The surface this antibody covers runs from the end of a helix, through an acidic loop and into a strand, bordered by another loop, a second helix and the N-terminus. It belongs to a Nudix hydrolase domain-containing protein from Bacillales.

Target sequence: MQGIYFINEQIHINGLSLDESSVFQQAALKEYMEERGITPVKLNPYQLHQHYTIPHALLYDLRLHKRQVDCLMMYSNESIEDFATTYPARWLILKSYFDRIMTAV

Starting antibody Fv: VH: QVQLVQSGAEVKKPGASVKVSCKASGYPFAVASMHWVRQAPGQGLEWMGYIRPINGNTKYNEKFKGKATMTSDTSASTAYMELSSLRSDDTAVYYCARSEIALIDMDYWGQGTTVTVSS VL: DIVMTQSPSTLSASVGDRVTITCKASQSIYDYLAWYQQKPGKAPKLLISDADNLESGVPSRFSGSGSGTEFTLTISSLQPDDFATYFCQQTYNTPLTFGQGTKLEIK

Here is the predicted structure of the unmutated complex.
């Protein structure tokens, strides 16, 4: 199973600072991927990290490559809540590129 | 309230084509997946693939690439599967089945369409 | 492709019996397994997702368990409505493959 994982750098998971929250999310998702048999995939070969931090950039890359991906992973629903609330139509389109949307918690 | 209604039974000769329809109601058709599953007489279930109507993307079981073509018409809330170059071993019941957005399990199924290929 | 093997192929039982159907995967599929029920002339019905999650409206006498390569569907007390064919399906990787089915018959 191949997946894309998303780190929200603008939320305070568990009341952590933004930097601590980002590191915490990355570590939690690495453990989650190992537990669930998921291999991270890059859509863009020039991508410096194996994860996305901007939902609009992910959606752009998915449309460009016209790829179905097995799953999208995030730490919790809070990770995507602002995007999902502000751009509900874009959130629906983004989800359509994945067989599963998964959260670590 | 979710309902999938498939087109009626078809009898075809070898070499012909058939297009099966699956009309959906009771949910947002465009954002869910529509799967197609084959069941030959007295046999098990065989996943053929799916279409995602909102983006038009498909995944096919490699066994059915070139045999099956999956399309959709969002304005009609209808998915289609066309089988080409029919052979007698294409005789089966063909089911459509949906999975919700962000899920892969097939939670609602059509009633099935019997396709019979005989000389 | 991931091969799913069910046992037994046919199972005879009486109303009130506890029955267990086994499904084995050719490689680890973690917990990505669904169970379906199919009655003659009818479409399959989803019973269980992700090995042990009972679908809404499915009676609580149905349960699933397992992970990795071995999975079970258990019916704790058979009812007349439960005589059917049961299929497992792996949902880990495409193509999404089914077991060959287990026919549950009245004894």
């Amino acid at each position: 199973m191949q997946g894309i994982y998303f780190i929200n750098e603008q939320i305070h998971i568990n009341g952590l600072s933004l930097d601590e929250s980002s590191v915490f999310q990355q570590a939690a998702l690495k453990e989650y991927m190992e537990e669930r048999g998921i291999t991270p995939v890059k859509l863009n070969p020039y991508q410096l990290h194996q994860h996305y931090t901007i939902p609009h950039a992910l959606l752009y890359d998915l449309r460009l490559h016209k790829r179905q991906v097995d799953c999208l992973m995030m730490y919790s629903n809070e990770s995507i809540e602002d995007f999902a609330t502000t751009y509900p139509a874009r959130w629906l389109i983004l989800k359509s590129y994945f067989d599963r949307i998964m959260t670590a918690v | 309230q979710v309902q999938l209604v498939q087109s009626g039974a078809e009898v075809k000769k070898p070499g012909a084509s058939v297009k099966v329809s699956c009309k959906a109601s009771g949910y947002p058709f465009a954002v869910a997946s529509m799967h197609w599953v084959r069941q030959a007489p007295g046999q098990g279930l065989e996943w053929m693939g799916y279409i995602r109507p909102i983006n038009g993307n498909t995944k096919y079981n490699e066994k059915f690439k070139g045999k099956a073509t999956m399309t959709s018409d969002t304005s009609a809330s209808t998915a289609y599967m066309e089988l080409s170059s029919l052979r007698s071993d294409d005789t089966a019941v063909y089911y459509c089945a949906r999975s919700e957005i962000a899920l892969i399990d097939m939670d609602y199924w059509g009633q099935g369409t019997t396709v019979t290929v005989s000389s | 492709d991931i091969v799913m093997t069910q046992s037994p192929s046919t199972l005879s039982a009486s109303v009130g019996d506890r029955v267990t159907i086994t499904c084995k995967a050719s490689q680890s599929i973690y917990d990505y397994l669904a169970w379906y029920q199919q009655k003659p002339g009818k479409a399959p019905k989803l019973l269980i997702s992700d090995a042990d999650n009972l679908e809404s409206g499915v009676p609580s006498r149905f349960s699933g368990s397992g992970s990795g390569t071995e999975f079970t569907l258990t019916i704790s007390s058979l009812q007349p409505d439960d005589f059917a064919t049961y299929f497992c399906q792996q949902t880990y990787n495409t193509p999404l493959t089914f077991g060959q089915g287990t026919k549950l018959e009245i004894k």

All structures and binding effects here are computed, not measured, and may be mistaken. Antibody residues are marked heavy or light and numbered sequentially along each chain.

At the outset, heavy Y50, R52, K59 and I104 gather around target D99. Heavy V31, I54 and I101 lie against the helix carrying target L92 and S96, while the light chain meets target M1, R36 and R100. Each step mutates the best design so far, called the incumbent.

Step 1 is heavy R52M/I54E, which renders the modelled binder far less sticky toward the target. Heavy R52 had formed a salt bridge with target D99 and hydrogen bonds to the backbone of target S96 and F98, while heavy I54 rested on target I93. The variant cannot be placed reliably, so its contacts are unknown. Losing the positive charge and putting a carboxylate beside a hydrophobic patch are both plausible costs.

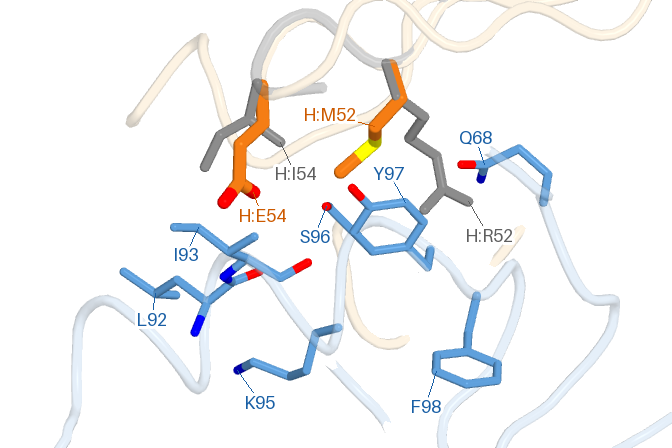
Heavy R52M/I54E laid onto the earlier pose near target I93, S96 and F98, with old side chains gray, new ones orange and target residues blue. Throughout, dashed lines are the polar contacts of just the one model drawn; the description keeps to bonds found in a majority of the models.

With heavy R52K/I104L, step 2, the binder is predicted to grip the target better. Lysine keeps arginine's salt bridge and backbone hydrogen bonds, and also lies against target Q68 and S96. Leucine touches target D99 as isoleucine did. Elsewhere, light D31 loses its salt bridge to target R36. The slimmer lysine may fit this site more comfortably, but either mutation could be responsible. Both enter the incumbent.

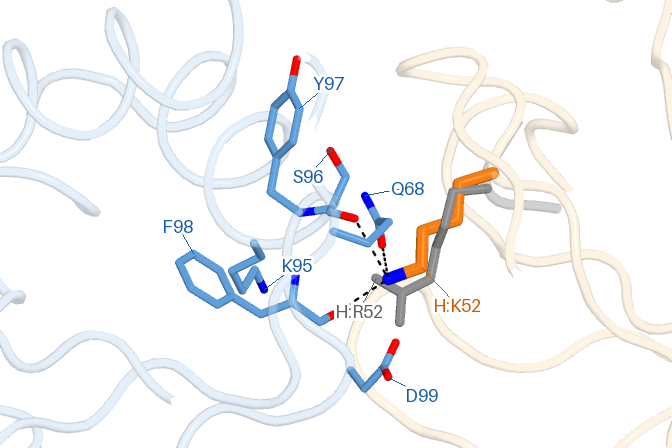
Heavy R52K beside target Q68, S96, F98 and D99.

In step 3, calculations indicate that heavy Y50A strongly disfavors complex formation. The incumbent's tyrosine hydrogen-bonds to target Q68 and D99 and leans against that aspartate. Alanine makes no lasting contact, probably because a methyl group cannot span the gap. Tyrosine stays.

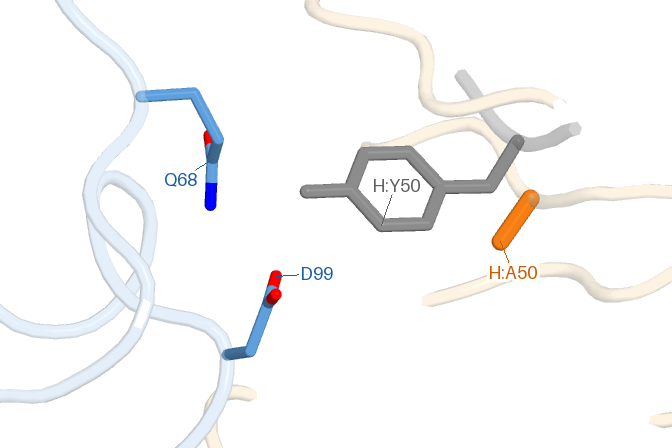
Heavy Y50A with target Q68 and D99.

Step 4, heavy V31T, leaves predicted affinity about as it is. Threonine has nearly valine's shape and sits against target L92 in its place, with no evident target partner for the added hydroxyl. The incumbent keeps valine.

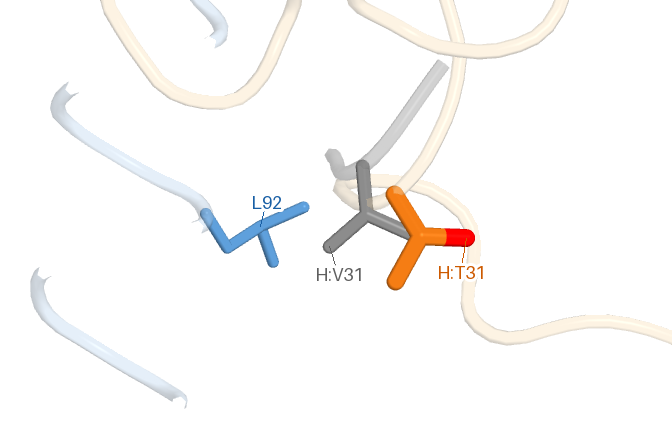
Heavy V31T next to target L92.

As for heavy K52N in step 5, modelled binding suffers badly. No trustworthy bound arrangement emerges. Asparagine is shorter than lysine and uncharged, so it cannot form the salt bridge to target D99 and may fall short of the backbone of target S96 and F98. Lysine is retained.

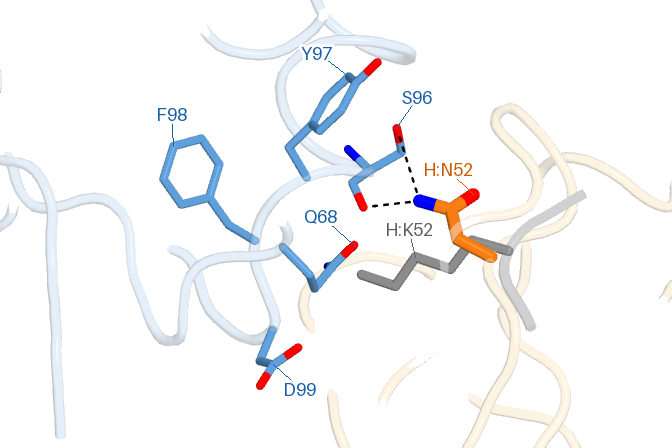
Heavy K52N with target S96, F98 and D99.

For the heavy V31I variant of step 6, the computed strength of binding persists. Isoleucine meets target L92 just as valine and threonine do, which suggests that this contact tolerates small changes in size or polarity. The mutation is not adopted.

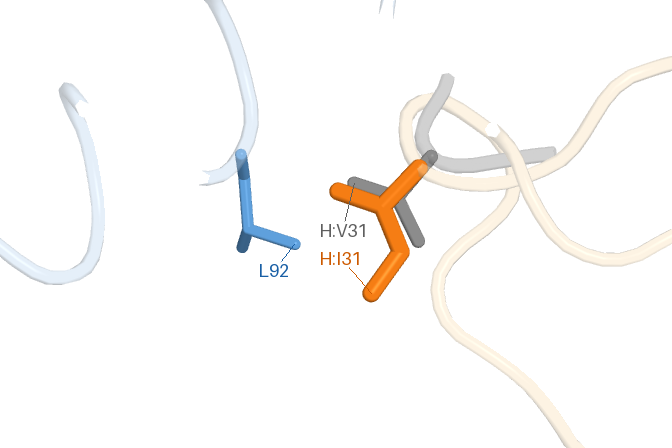
Heavy V31I next to target L92.

Step 7, heavy K52R/N55I, is predicted to make the binder much less sticky. The restored arginine bonds to the backbone of target S96 and F98 but, unlike in the starting design, makes no salt bridge to target D99. Isoleucine lies against target S96 and Y97, giving up asparagine's hydrogen bonds to that serine. Either loss might matter, and this pair cannot separate them. Neither mutation is kept.

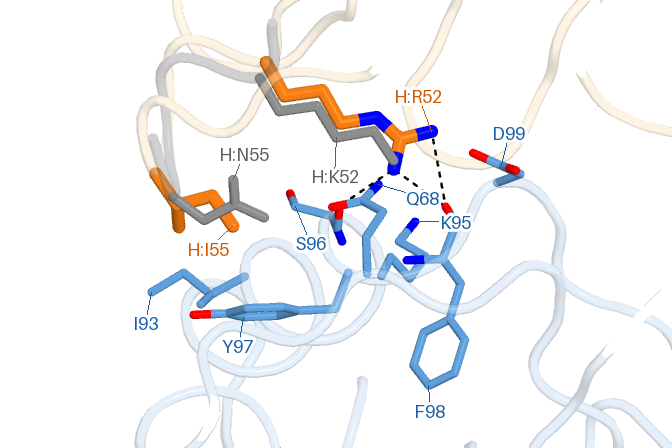
Heavy K52R/N55I facing target S96, Y97, F98 and D99.

With heavy Y50S in step 8, the modelled binder grips far worse. Serine offers a hydroxyl, as tyrosine does, yet holds neither target Q68 nor D99. The hydroxyl seems useful only when something as long as the aromatic ring carries it to the target. The incumbent stands.

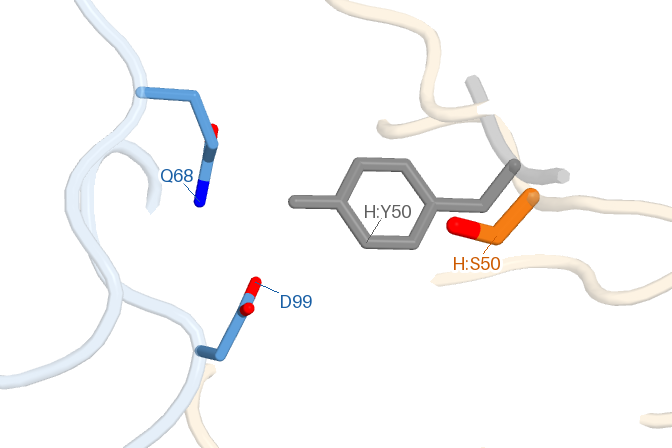
Heavy Y50S with target Q68 and D99.

Step 9 combines heavy N55Y/light Y30E, and calculations indicate that the pair disfavors complex formation. Heavy Y55 trades the hydrogen bonds to target S96 for contact with target I93, still touching target Y97, while heavy I54 loses its hold on target L92 and I93. The bulky ring may be displacing its neighbor. Light E30 adds a salt bridge to target R36, a reminder that an attractive new contact does not guarantee a net gain. Both mutations are dropped.

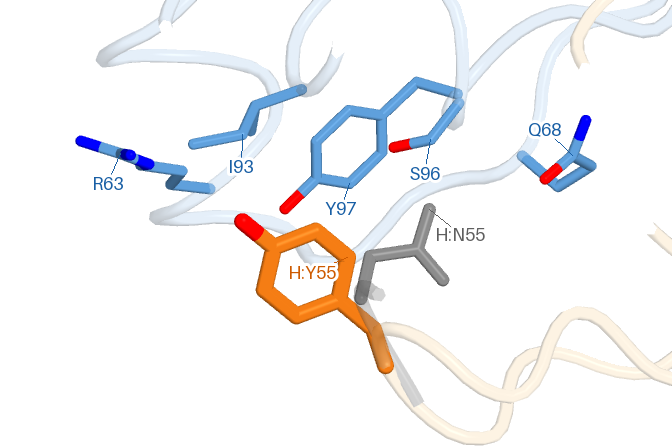
Heavy N55Y among target I93, S96 and Y97.

Heavy Y50N, step 10, sharply weakens predicted affinity. An amide can donate and accept hydrogen bonds, but this one finds no steady partner on the target. Alanine, serine and asparagine all forfeit the contacts with target Q68 and D99, so polarity apparently cannot replace tyrosine's reach and bulk. Tyrosine again stays.

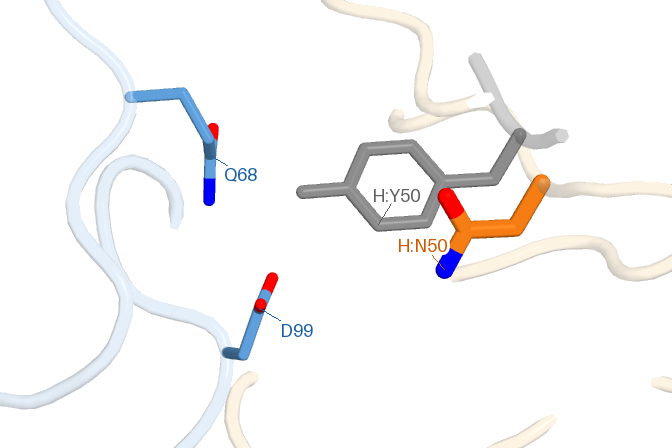
Heavy Y50N with target Q68 and D99.

When step 11 introduces heavy K52R/N55T, computed binding suffers greatly. Threonine touches target Y97 without bonding to target S96. As in step 7, arginine lacks the salt bridge to target D99, and heavy Y50 no longer presses against that aspartate. The repetition suggests a disturbed fit around target D99, though the mutations remain entangled. The pair is discarded.

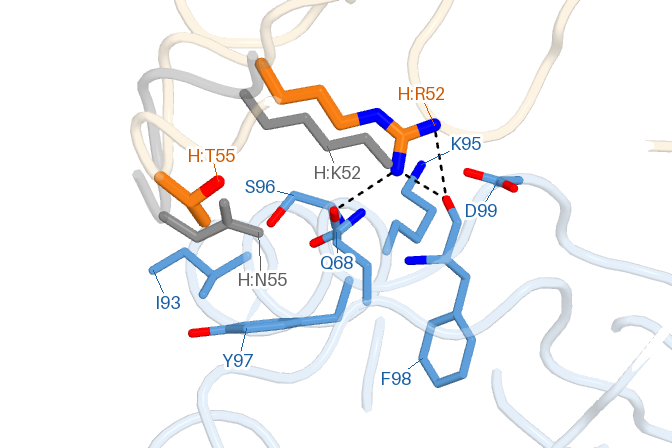
Heavy K52R/N55T facing target S96, Y97, F98 and D99.

For light N93I, step 12, the predicted strength of binding grows. Asparagine only grazed target M1 and D70, whereas isoleucine settles against the methionine. A hydrophobic side chain is a natural partner for methionine, and that match seems to outweigh a lost hydrogen bond from light Y92 to the backbone of target R36. This variant becomes the incumbent.

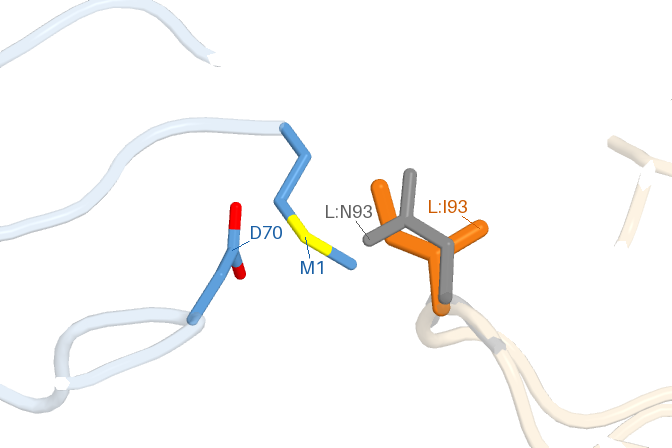
Light N93I beside target M1 and D70.

Step 13, heavy N55I/light I29V, renders the modelled binder neither more nor less sticky. Light position 29 has no stable target contact before or after. Heavy I55 again lies on target S96 and Y97 without asparagine's hydrogen bonds, so those bonds appear dispensable here. That shifts suspicion in steps 7 and 11 toward heavy K52R, although the backgrounds differ. The incumbent is unchanged.

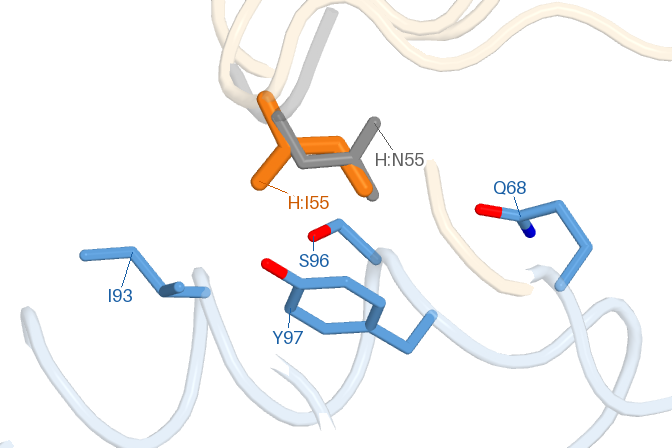
Heavy N55I near target Q68, S96 and Y97.

With light L33V in step 14, the binder is expected to grip about the same. Neither leucine nor valine engages the target, so shortening this side chain presumably leaves the interface undisturbed. Leucine remains.

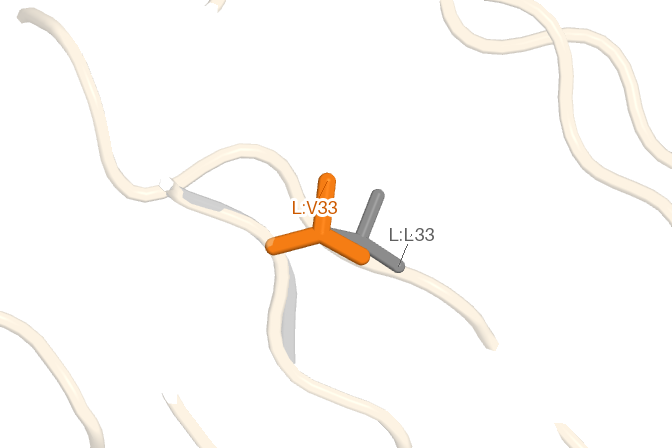
Light L33V, with no target residue near enough to draw.

In step 15, calculations indicate that heavy A30I/N57L favors complex formation. Heavy N57 had touched and hydrogen-bonded to target Q68. Leucine gives up the bond but spreads across target K66, Q68 and Y97, whose methylene groups and aromatic ring offer nonpolar surface. Heavy I30 just brushes target L92, which alanine did not reach, and heavy I101 regains contact with that leucine. Heavy L57 looks the likelier contributor, but it is not tested alone. Both mutations join the incumbent.

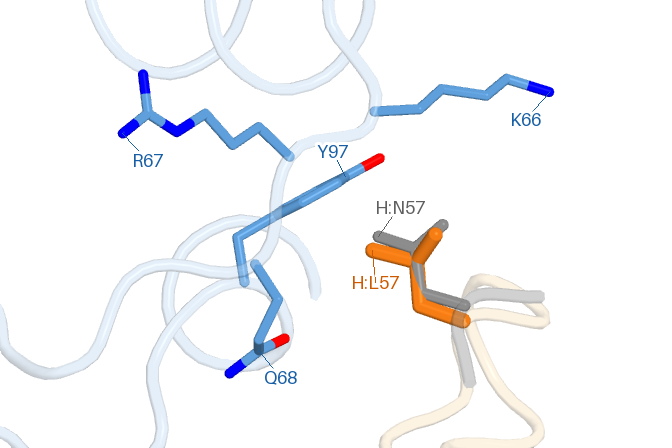
Heavy N57L with target K66, Q68 and Y97.

Step 16, heavy N55E/L104D, greatly weakens predicted affinity. In the incumbent, heavy N55 hydrogen-bonds to target S96 and heavy L104 rests on target D99. The variant yields no dependable pose from which to read new contacts. Repulsion between the added carboxylates and target D99 is a reasonable guess, and the pair is rejected.

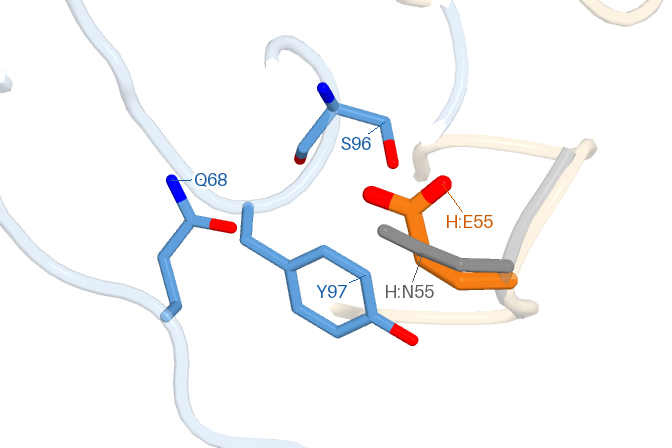
Heavy N55E laid onto the earlier pose near target Q68, S96 and Y97.

The best design overall is the incumbent from step 15, carrying heavy A30I/R52K/N57L/I104L and light N93I. It is predicted to bind far better than the start, and its interface is modelled with confidence.

Final sequence: VH: QVQLVQSGAEVKKPGASVKVSCKASGYPFIVASMHWVRQAPGQGLEWMGYIKPINGLTKYNEKFKGKATMTSDTSASTAYMELSSLRSDDTAVYYCARSEIALLDMDYWGQGTTVTVSS VL: DIVMTQSPSTLSASVGDRVTITCKASQSIYDYLAWYQQKPGKAPKLLISDADNLESGVPSRFSGSGSGTEFTLTISSLQPDDFATYFCQQTYITPLTFGQGTKLEIK

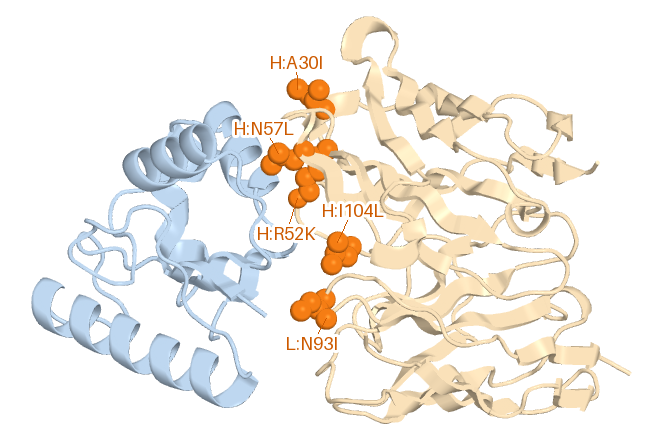
The whole final complex, with the target pale blue, the binder pale orange and side chains that differ from the start as orange spheres.

The predictions favor a binder built around target D99 and the backbone just before it. Heavy position 50 wants tyrosine's long ring and hydroxyl. Heavy position 52 wants a long, positive side chain, lysine in the best designs, accompanied by heavy K59 pairing with target D70 and D99.

Around that polar center, the predictions favor nonpolar contact: light I93 on target M1, heavy I54 and I101 along the target helix, and, with credit less certain, heavy L57 across target K66, Q68 and Y97 and heavy L104 against target D99. Heavy position 31 and light position 33 accept conservative changes, and heavy position 55 can take isoleucine in at least one setting.

The changes to avoid are short side chains at heavy position 50 and loss of the charge at heavy position 52. Pairs that restore arginine there while replacing heavy N55 also fare poorly in the models, as do pairs that bring acidic residues to heavy positions 54, 55 or 104.